Substitutions in a minibinder against LiaR

The target is the transcriptional regulatory protein LiaR from Chloroflexota.

Target sequence: MLKLFLVDDSVYIRQRLTRMLAQLKDVEIVGQASEASQATQAILHLKPDVVILDIGLTGEGTGINVLQNVKQKNSTPVVIVLTNYPDQAYQRKCLAAGADFFFDKSTQFERVVPVIEQMLKKKKHRKNSIGNSRSKRTSAYRTKLHYES

Starting binder sequence: QPPVPPYFKSEEAFERFIAEMARQNNPLKVREFRRFYKALVRAGASNAELHRFLDEEGDKLDRERNARDPAAVRERLQ

All structures here are models, and the effects on binding are estimated from them without any experimental test.

1. R76->K leaves predicted binding about where it is in the starting design. In the binder's fourth helix, R76 hydrogen-bonds to the backbone of target loop residues L57, G59 and G61 and rests against T62. Lysine keeps those bonds but gives up the T62 contact, and binder R74 loses a backbone hydrogen bond to target Y90. Either positive side chain seems to suit the loop. The starting design remains the parent, the design from which the next mutant is made.

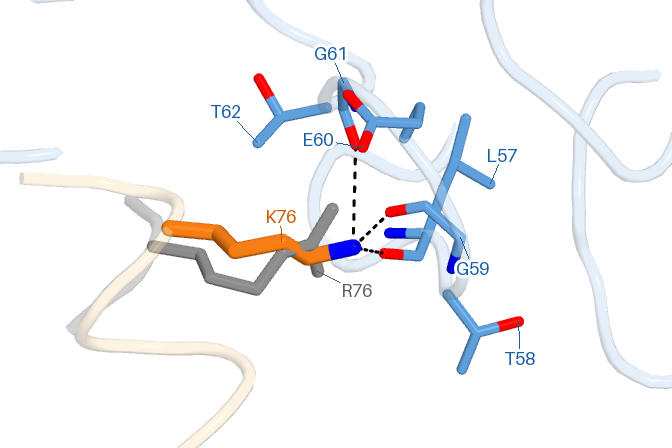
R76->K is shown with the old side chain in gray, the new one in orange and target residues L57 through T62 in blue. Only one of the repeated predictions is pictured each time, with dashes for its possible hydrogen bonds; the text follows the consensus of the predictions, so the two can differ.

2. Y7->P is expected to give a much stronger binder. The tyrosine, in the loop near the binder's N terminus, hydrogen-bonds to the backbone of target Q15 and lies against Q15 and R19, whereas proline only grazes them. The contacts therefore do not explain the gain. Proline may help by restricting a flexible loop, or by removing a ring that is awkward to accommodate beside the target helix. This mutant becomes the parent.

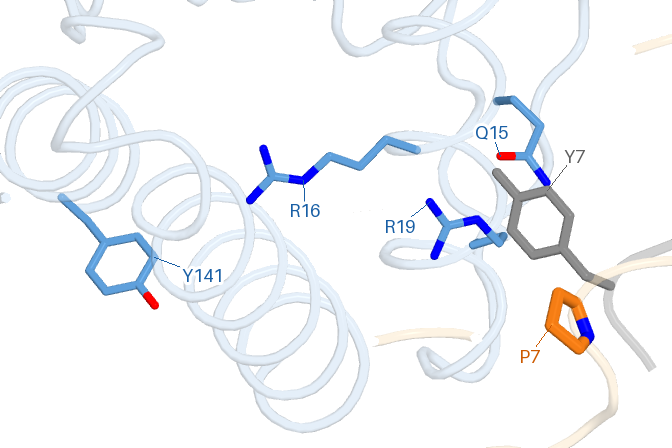
Y7->P is shown with target Q15, R16, R19 and Y141.

3. For F8->S/F17->Q, the predicted effect is strongly negative. In the parent, loop residue F8 leans on target Q15, while F17 in the first helix covers target V11, Y12 and Q15. The mutant cannot be placed reliably on the target, so its contacts are unknown. Replacing both rings with polar groups probably strips away a nonpolar surface that matches V11 and Y12, although the cost cannot be divided between the substitutions.

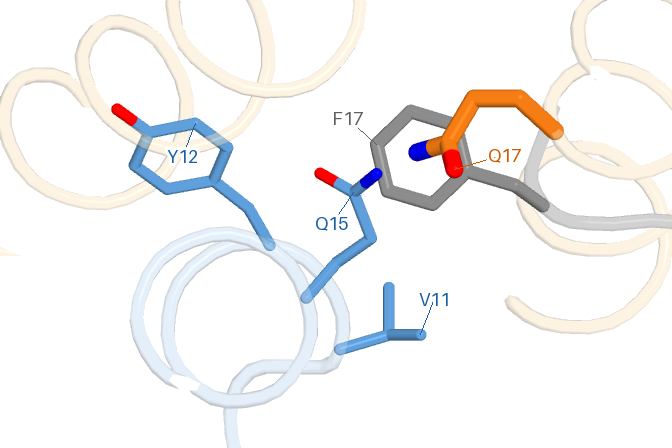
F17->Q is shown near target V11, Y12 and Q15, with the mutant superimposed on the parent's pose.

4. R65->L is expected to make a far weaker binder. From the binder's third helix, R65 forms a salt bridge with D9 in a target loop, and with leucine there the model finds no convincing binding arrangement. Leucine is shorter and uncharged, so it cannot replace that pairing. Since nothing else is substituted, the result suggests that a positive charge within reach of D9 is an important anchor.

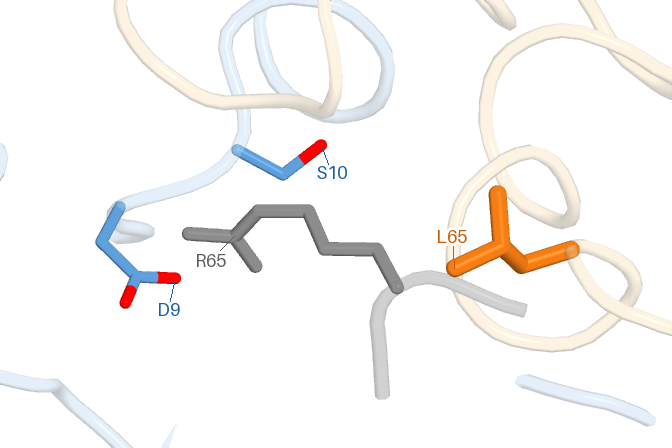
R65->L is overlaid on the parent's pose beside target D9 and S10.

5. D62->P/R74->V has a large negative predicted effect. Binder D62, in the third helix, hydrogen-bonds to target S10 and sits against Y12 and I13. Binder R74, in the fourth, pairs with target D87, contacts Y85 and Y90, and bonds to Y90 through its backbone. The mutant's position on the target is uncertain. Proline may distort the helix as well as remove a hydrogen bond, and valine cannot form a salt bridge, so either could contribute.

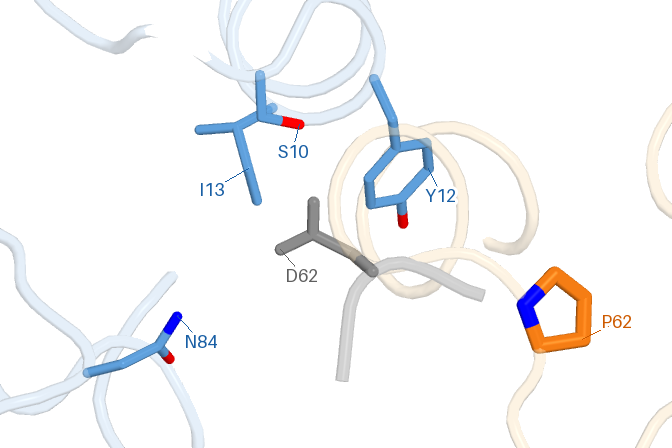
D62->P is placed in the parent's pose with target S10, Y12, I13 and N84.

6. With F8->L/Q24->D, predicted binding is much weaker. Q24, in the binder's first helix, hydrogen-bonds to the backbone of target D9 and V11 and also nestles against V11, while binder F8 contacts target Q15. No dependable complex emerges for the mutant. Aspartate is shorter than glutamine, lacks its hydrogen-bond donor and would bring negative charge toward target D9. That is a plausible cause, but the loss of the F8 ring may matter too.

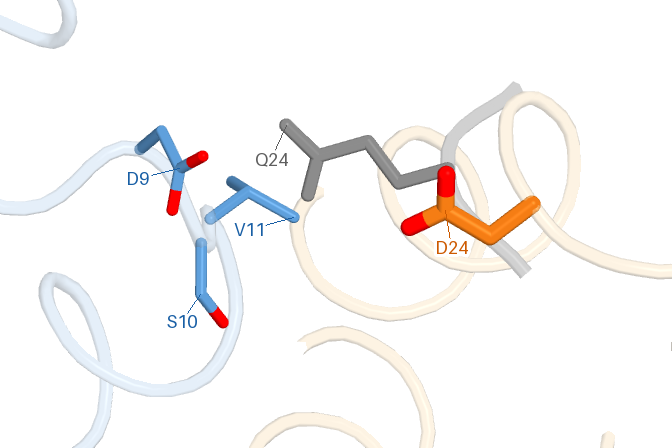
Q24->D is superimposed on the parent's pose next to target D9, S10 and V11.

7. R76->K, now in the parent carrying P7, makes no appreciable difference to predicted binding. Lysine preserves the hydrogen bonds to the backbone of target L57, G59 and G61 and the contact with T62, losing only the arginine's contact with T58. Backbone carbonyls can accept hydrogen bonds from either side chain, which may explain the tolerance. The parent keeps R76.

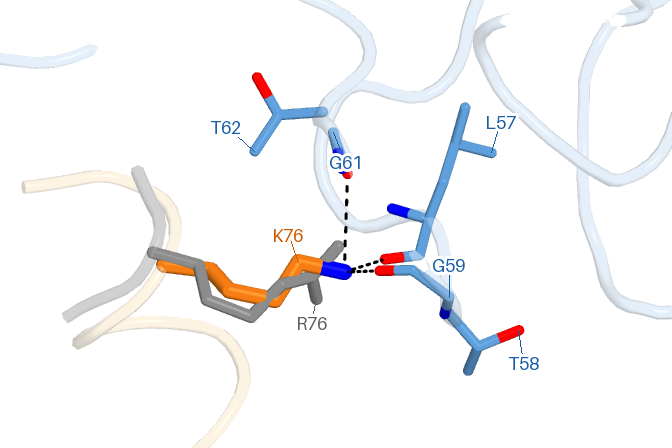
R76->K is shown beside target L57, T58, G59, G61 and T62.

8. The predicted effect of D62->E is positive. Like aspartate, glutamate at this third-helix position hydrogen-bonds to target S10 and lies against Y12 and I13. At the binder's C terminus, Q78 also gains a hydrogen bond to target Y90. Because the local partners are unchanged, they offer no clear explanation, though the extra methylene may let the same acidic group reach S10 with less strain. E62 is carried forward with P7.

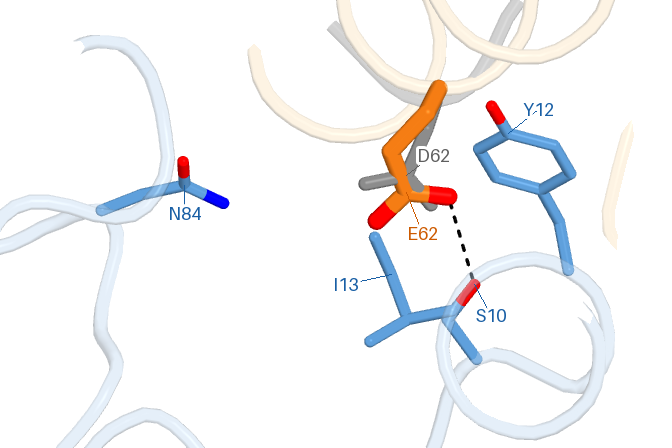
D62->E is shown among target S10, Y12, I13 and N84.

9. G58->M/R65->N is expected to be a much weaker binder than the new parent. Both positions lie in the binder's third helix, where G58 just brushes target Y12 and R65 pairs with target D9 while touching S10. The mutant has no well-defined placement. Asparagine lacks the charge and reach of arginine, consistent with the result for leucine in mutant 4, while methionine may crowd Y12. This pair alone cannot separate the two effects.

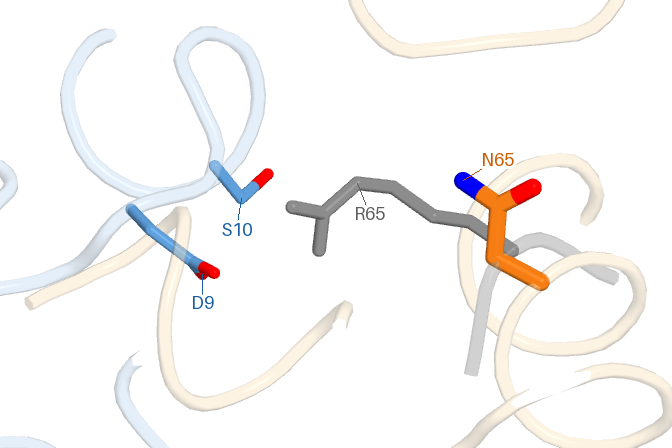
R65->N is laid over the parent's pose near target D9 and S10.

10. D55->R/R74->E sharply lowers predicted binding. In the binder's third helix, D55 forms salt bridges with target R16 and R19 and bonds through its backbone to Y12. Binder R74 pairs with target D87 and also contacts Y85 and Y90. The modeled mutant does not settle into a trustworthy complex. Each substitution reverses a charge and would set like charges face to face, so repulsion at either site or both is a reasonable inference.

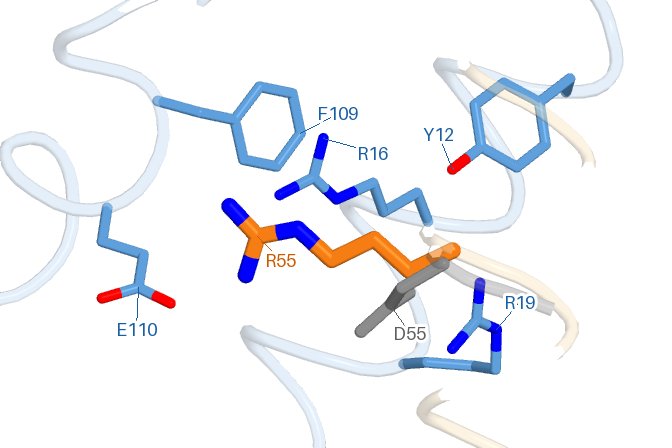
D55->R is overlaid on the parent's pose with target Y12, R16, R19, F109 and E110.

11. In the parent carrying P7 and E62, R76->K is predicted to be neutral. Here the arginine bonds to the backbone of target L57 and G61 and touches T62. Lysine retains these interactions and adds a bond to G59, while binder Q78 loses its hydrogen bond to target Y90. An added hydrogen bond need not improve the design as a whole, and the substitution is not kept.

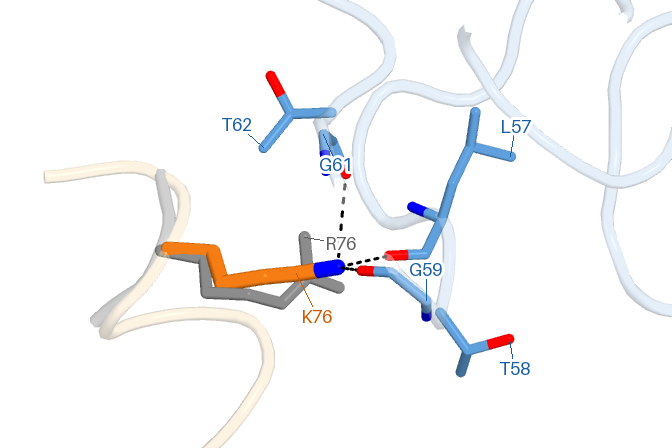
R76->K is drawn with target loop residues L57, T58, G59, G61 and T62.

12. N66->S leaves expected binding essentially unchanged. The asparagine, in the binder's third helix, makes only glancing contact with target N84, and serine is similarly peripheral to N84 and Y85. Exchanging one small polar side chain for another probably disturbs little at such a lightly engaged position. The parent stays as it is.

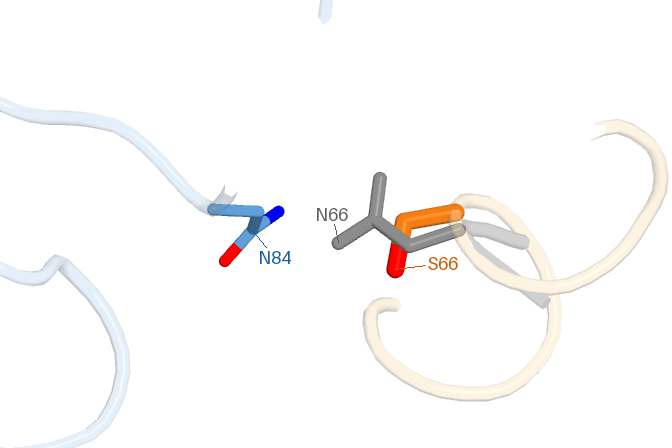
N66->S is shown next to target N84.

13. R76->H is expected to bind about as well as the parent. Histidine makes no persistent contact with the target, giving up the arginine's hydrogen bonds to L57 and G61 and its contact with T62. Binder R74 also loses its interactions with target Y85 and Y90, and binder L77 no longer touches T62. That so much can go with so little predicted effect suggests that these particular fourth-helix contacts contribute little. Histidine is not carried forward.

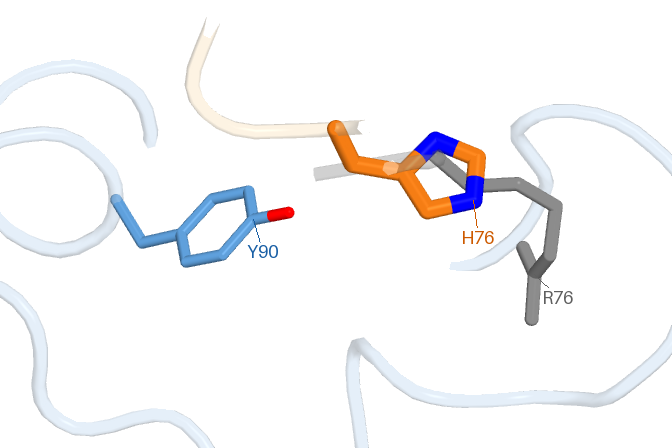
R76->H is shown with target Y90, with the parent superimposed on the mutant's pose.

14. G58->M on its own has a strongly negative predicted effect. Where glycine hardly meets target Y12, methionine presses against it, and binder D55 gains a hydrogen bond to that tyrosine. However, D55 loses its salt bridge to target R16, binder D59 loses its backbone bond to Y12, and binder E62 no longer lies against the ring. Glycine apparently leaves room for Y12 to sit close to the third helix, and filling that space disrupts the surrounding interactions.

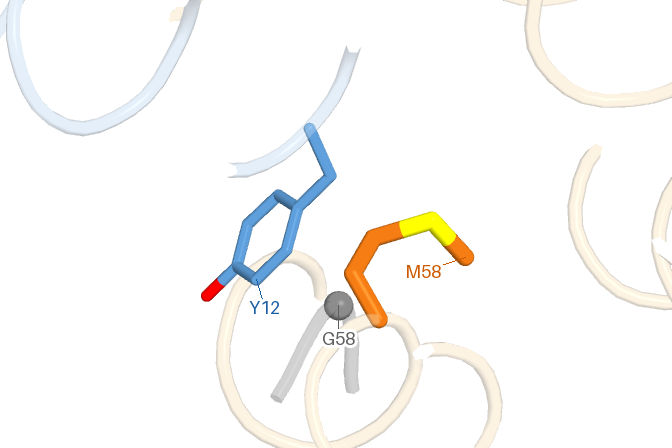
G58->M is shown beside target Y12.

15. R76->V/Q78->N produces no clear change in predicted binding. Valine still touches target T62, but its side chain cannot hydrogen-bond to the loop backbone. At the binder's last position, asparagine loses the bonds that Q78 makes to target Y90 and K93. Binder V73 also parts from target G56, and binder R74 from Y85 and Y90. As in mutant 13, this end of the interface appears forgiving, and the parent is retained.

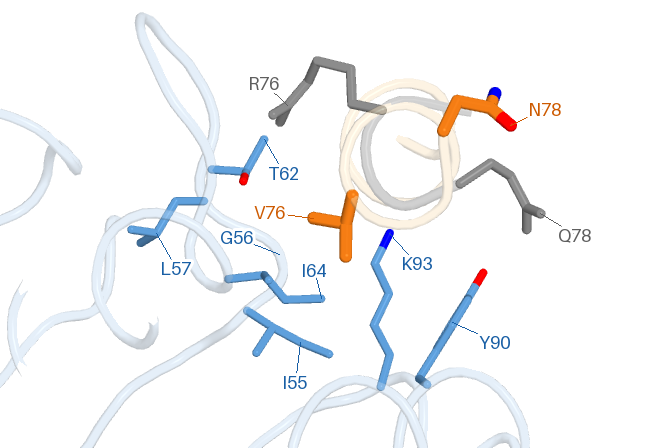
R76->V/Q78->N is shown with target I55, G56, L57, T62, I64, Y90 and K93.

16. M21->A/R74->H is expected to be a far weaker binder. M21, in the binder's first helix, spans target V11 and Y12, whereas alanine reaches only Y12. Histidine at binder position 74 hydrogen-bonds to target Y90 but loses the D87 salt bridge and the Y85 contact. Binder D55 and D59 also lose their hydrogen bonds to Y12. New contacts from binder E20 to target R14 and from binder L61 to Y12 evidently do not compensate. A disturbed fit around Y12 may be responsible, but neither substitution is tested alone.

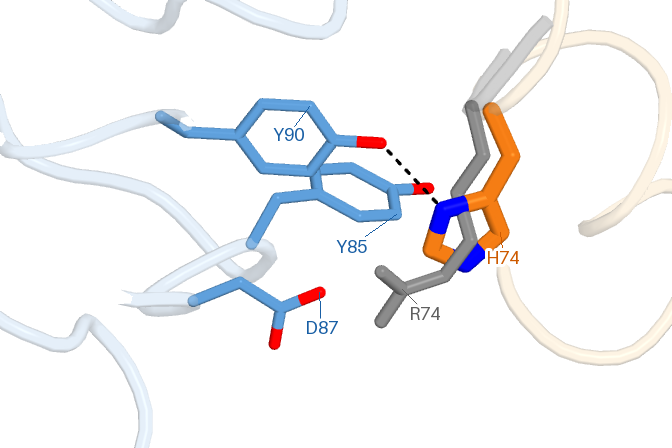
R74->H is shown near target Y85, D87 and Y90.

17. D69->K/R76->K is expected to be a stronger binder. D69, in the loop between the binder's third and fourth helices, has no lasting target contact, but K69 forms a salt bridge with target D9 and hydrogen-bonds to the backbone of G56. K76 keeps the arginine's contacts and adds a bond to target G59. Binder V73 gains contact with target T58, while binder R74 loses its backbone bond to Y90. Since R76->K alone is neutral in this same parent (mutant 11), K69 probably supplies the gain by placing a complementary charge near D9. Both substitutions pass into the parent.

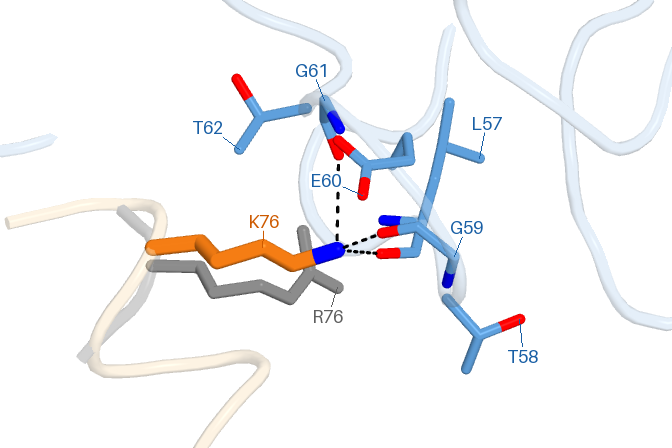
R76->K is shown along the target loop from L57 to T62.

18. For E62->I/R74->D, the predicted effect is large and negative. In the parent, E62 hydrogen-bonds to target S10 and contacts Y12 and I13, while R74 lies against target Y85 and pairs with D87. How the mutant would sit on the target is unresolved. The isoleucine side chain cannot bond to S10, and aspartate would face the like charge of D87. Either could be costly, as with the changes at these same positions in mutant 5.

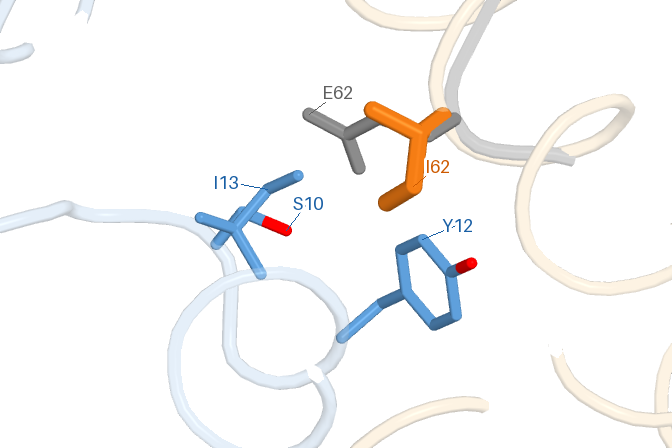
E62->I is superimposed on the parent's pose beside target S10, Y12 and I13.

19. E20->Q has a negligible predicted effect. Both side chains rest against target V11 from the binder's first helix, although neighboring M21 loses its own V11 contact in the mutant. Glutamate and glutamine are nearly the same shape, so the result suggests that charge matters little here. The parent keeps E20.

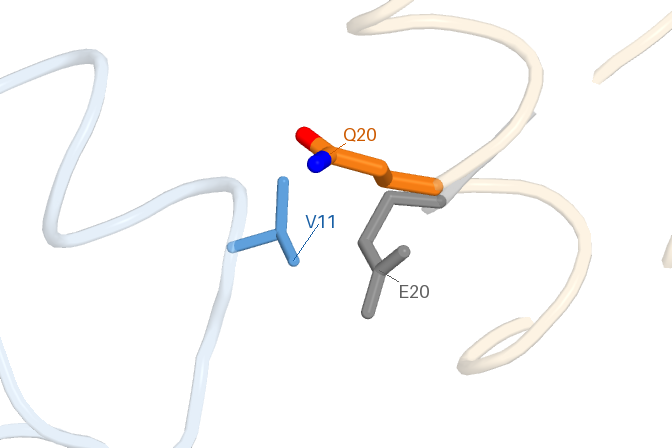
E20->Q is shown next to target V11.

The best design overall is mutant 17, which carries Y7->P/D62->E/D69->K/R76->K and is expected to be a much stronger binder than the starting design.

Final binder sequence: QPPVPPPFKSEEAFERFIAEMARQNNPLKVREFRRFYKALVRAGASNAELHRFLDEEGDKLERERNARKPAAVREKLQ

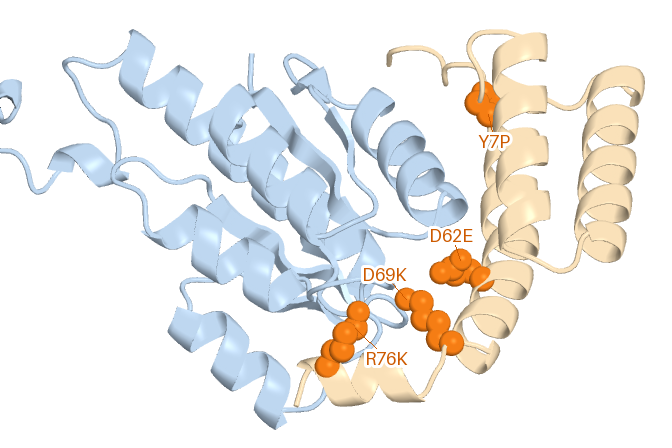
The whole final complex is shown with the target in pale blue, the binder in pale orange and the side chains that differ from the start as orange spheres.

The predictions favor a binder that fits closely around target V11 and Y12 and matches the charges on either side. In the binder's first helix, F17 and M21 provide bulky nonpolar cover and Q24 bonds to the target backbone, although the evidence for each comes from paired substitutions. In the third helix, glycine at 58 leaves room for Y12, acidic D55 and D59 meet the target's R16 and R19 patch, and glutamate is preferred to aspartate at 62, beside target S10. Long, positive side chains at binder positions 65 and 69 suit target D9, and proline is strongly favored over tyrosine at binder position 7.

In the binder's fourth helix, V73 and L77 supply nonpolar contacts around target Y85 but are never varied. R74 complements target D87, though its own contribution is never isolated. Binder positions 20, 66, 76 and 78 tolerate the replacements tried. The predictions argue most directly against bulk at 58 and loss of the positive charge at 65. With less certainty about the individual causes, they also disfavor trimming the nonpolar side chains at 8, 17 and 21, placing aspartate at 24, putting proline or isoleucine at 62, and reversing the charges at 55 and 74.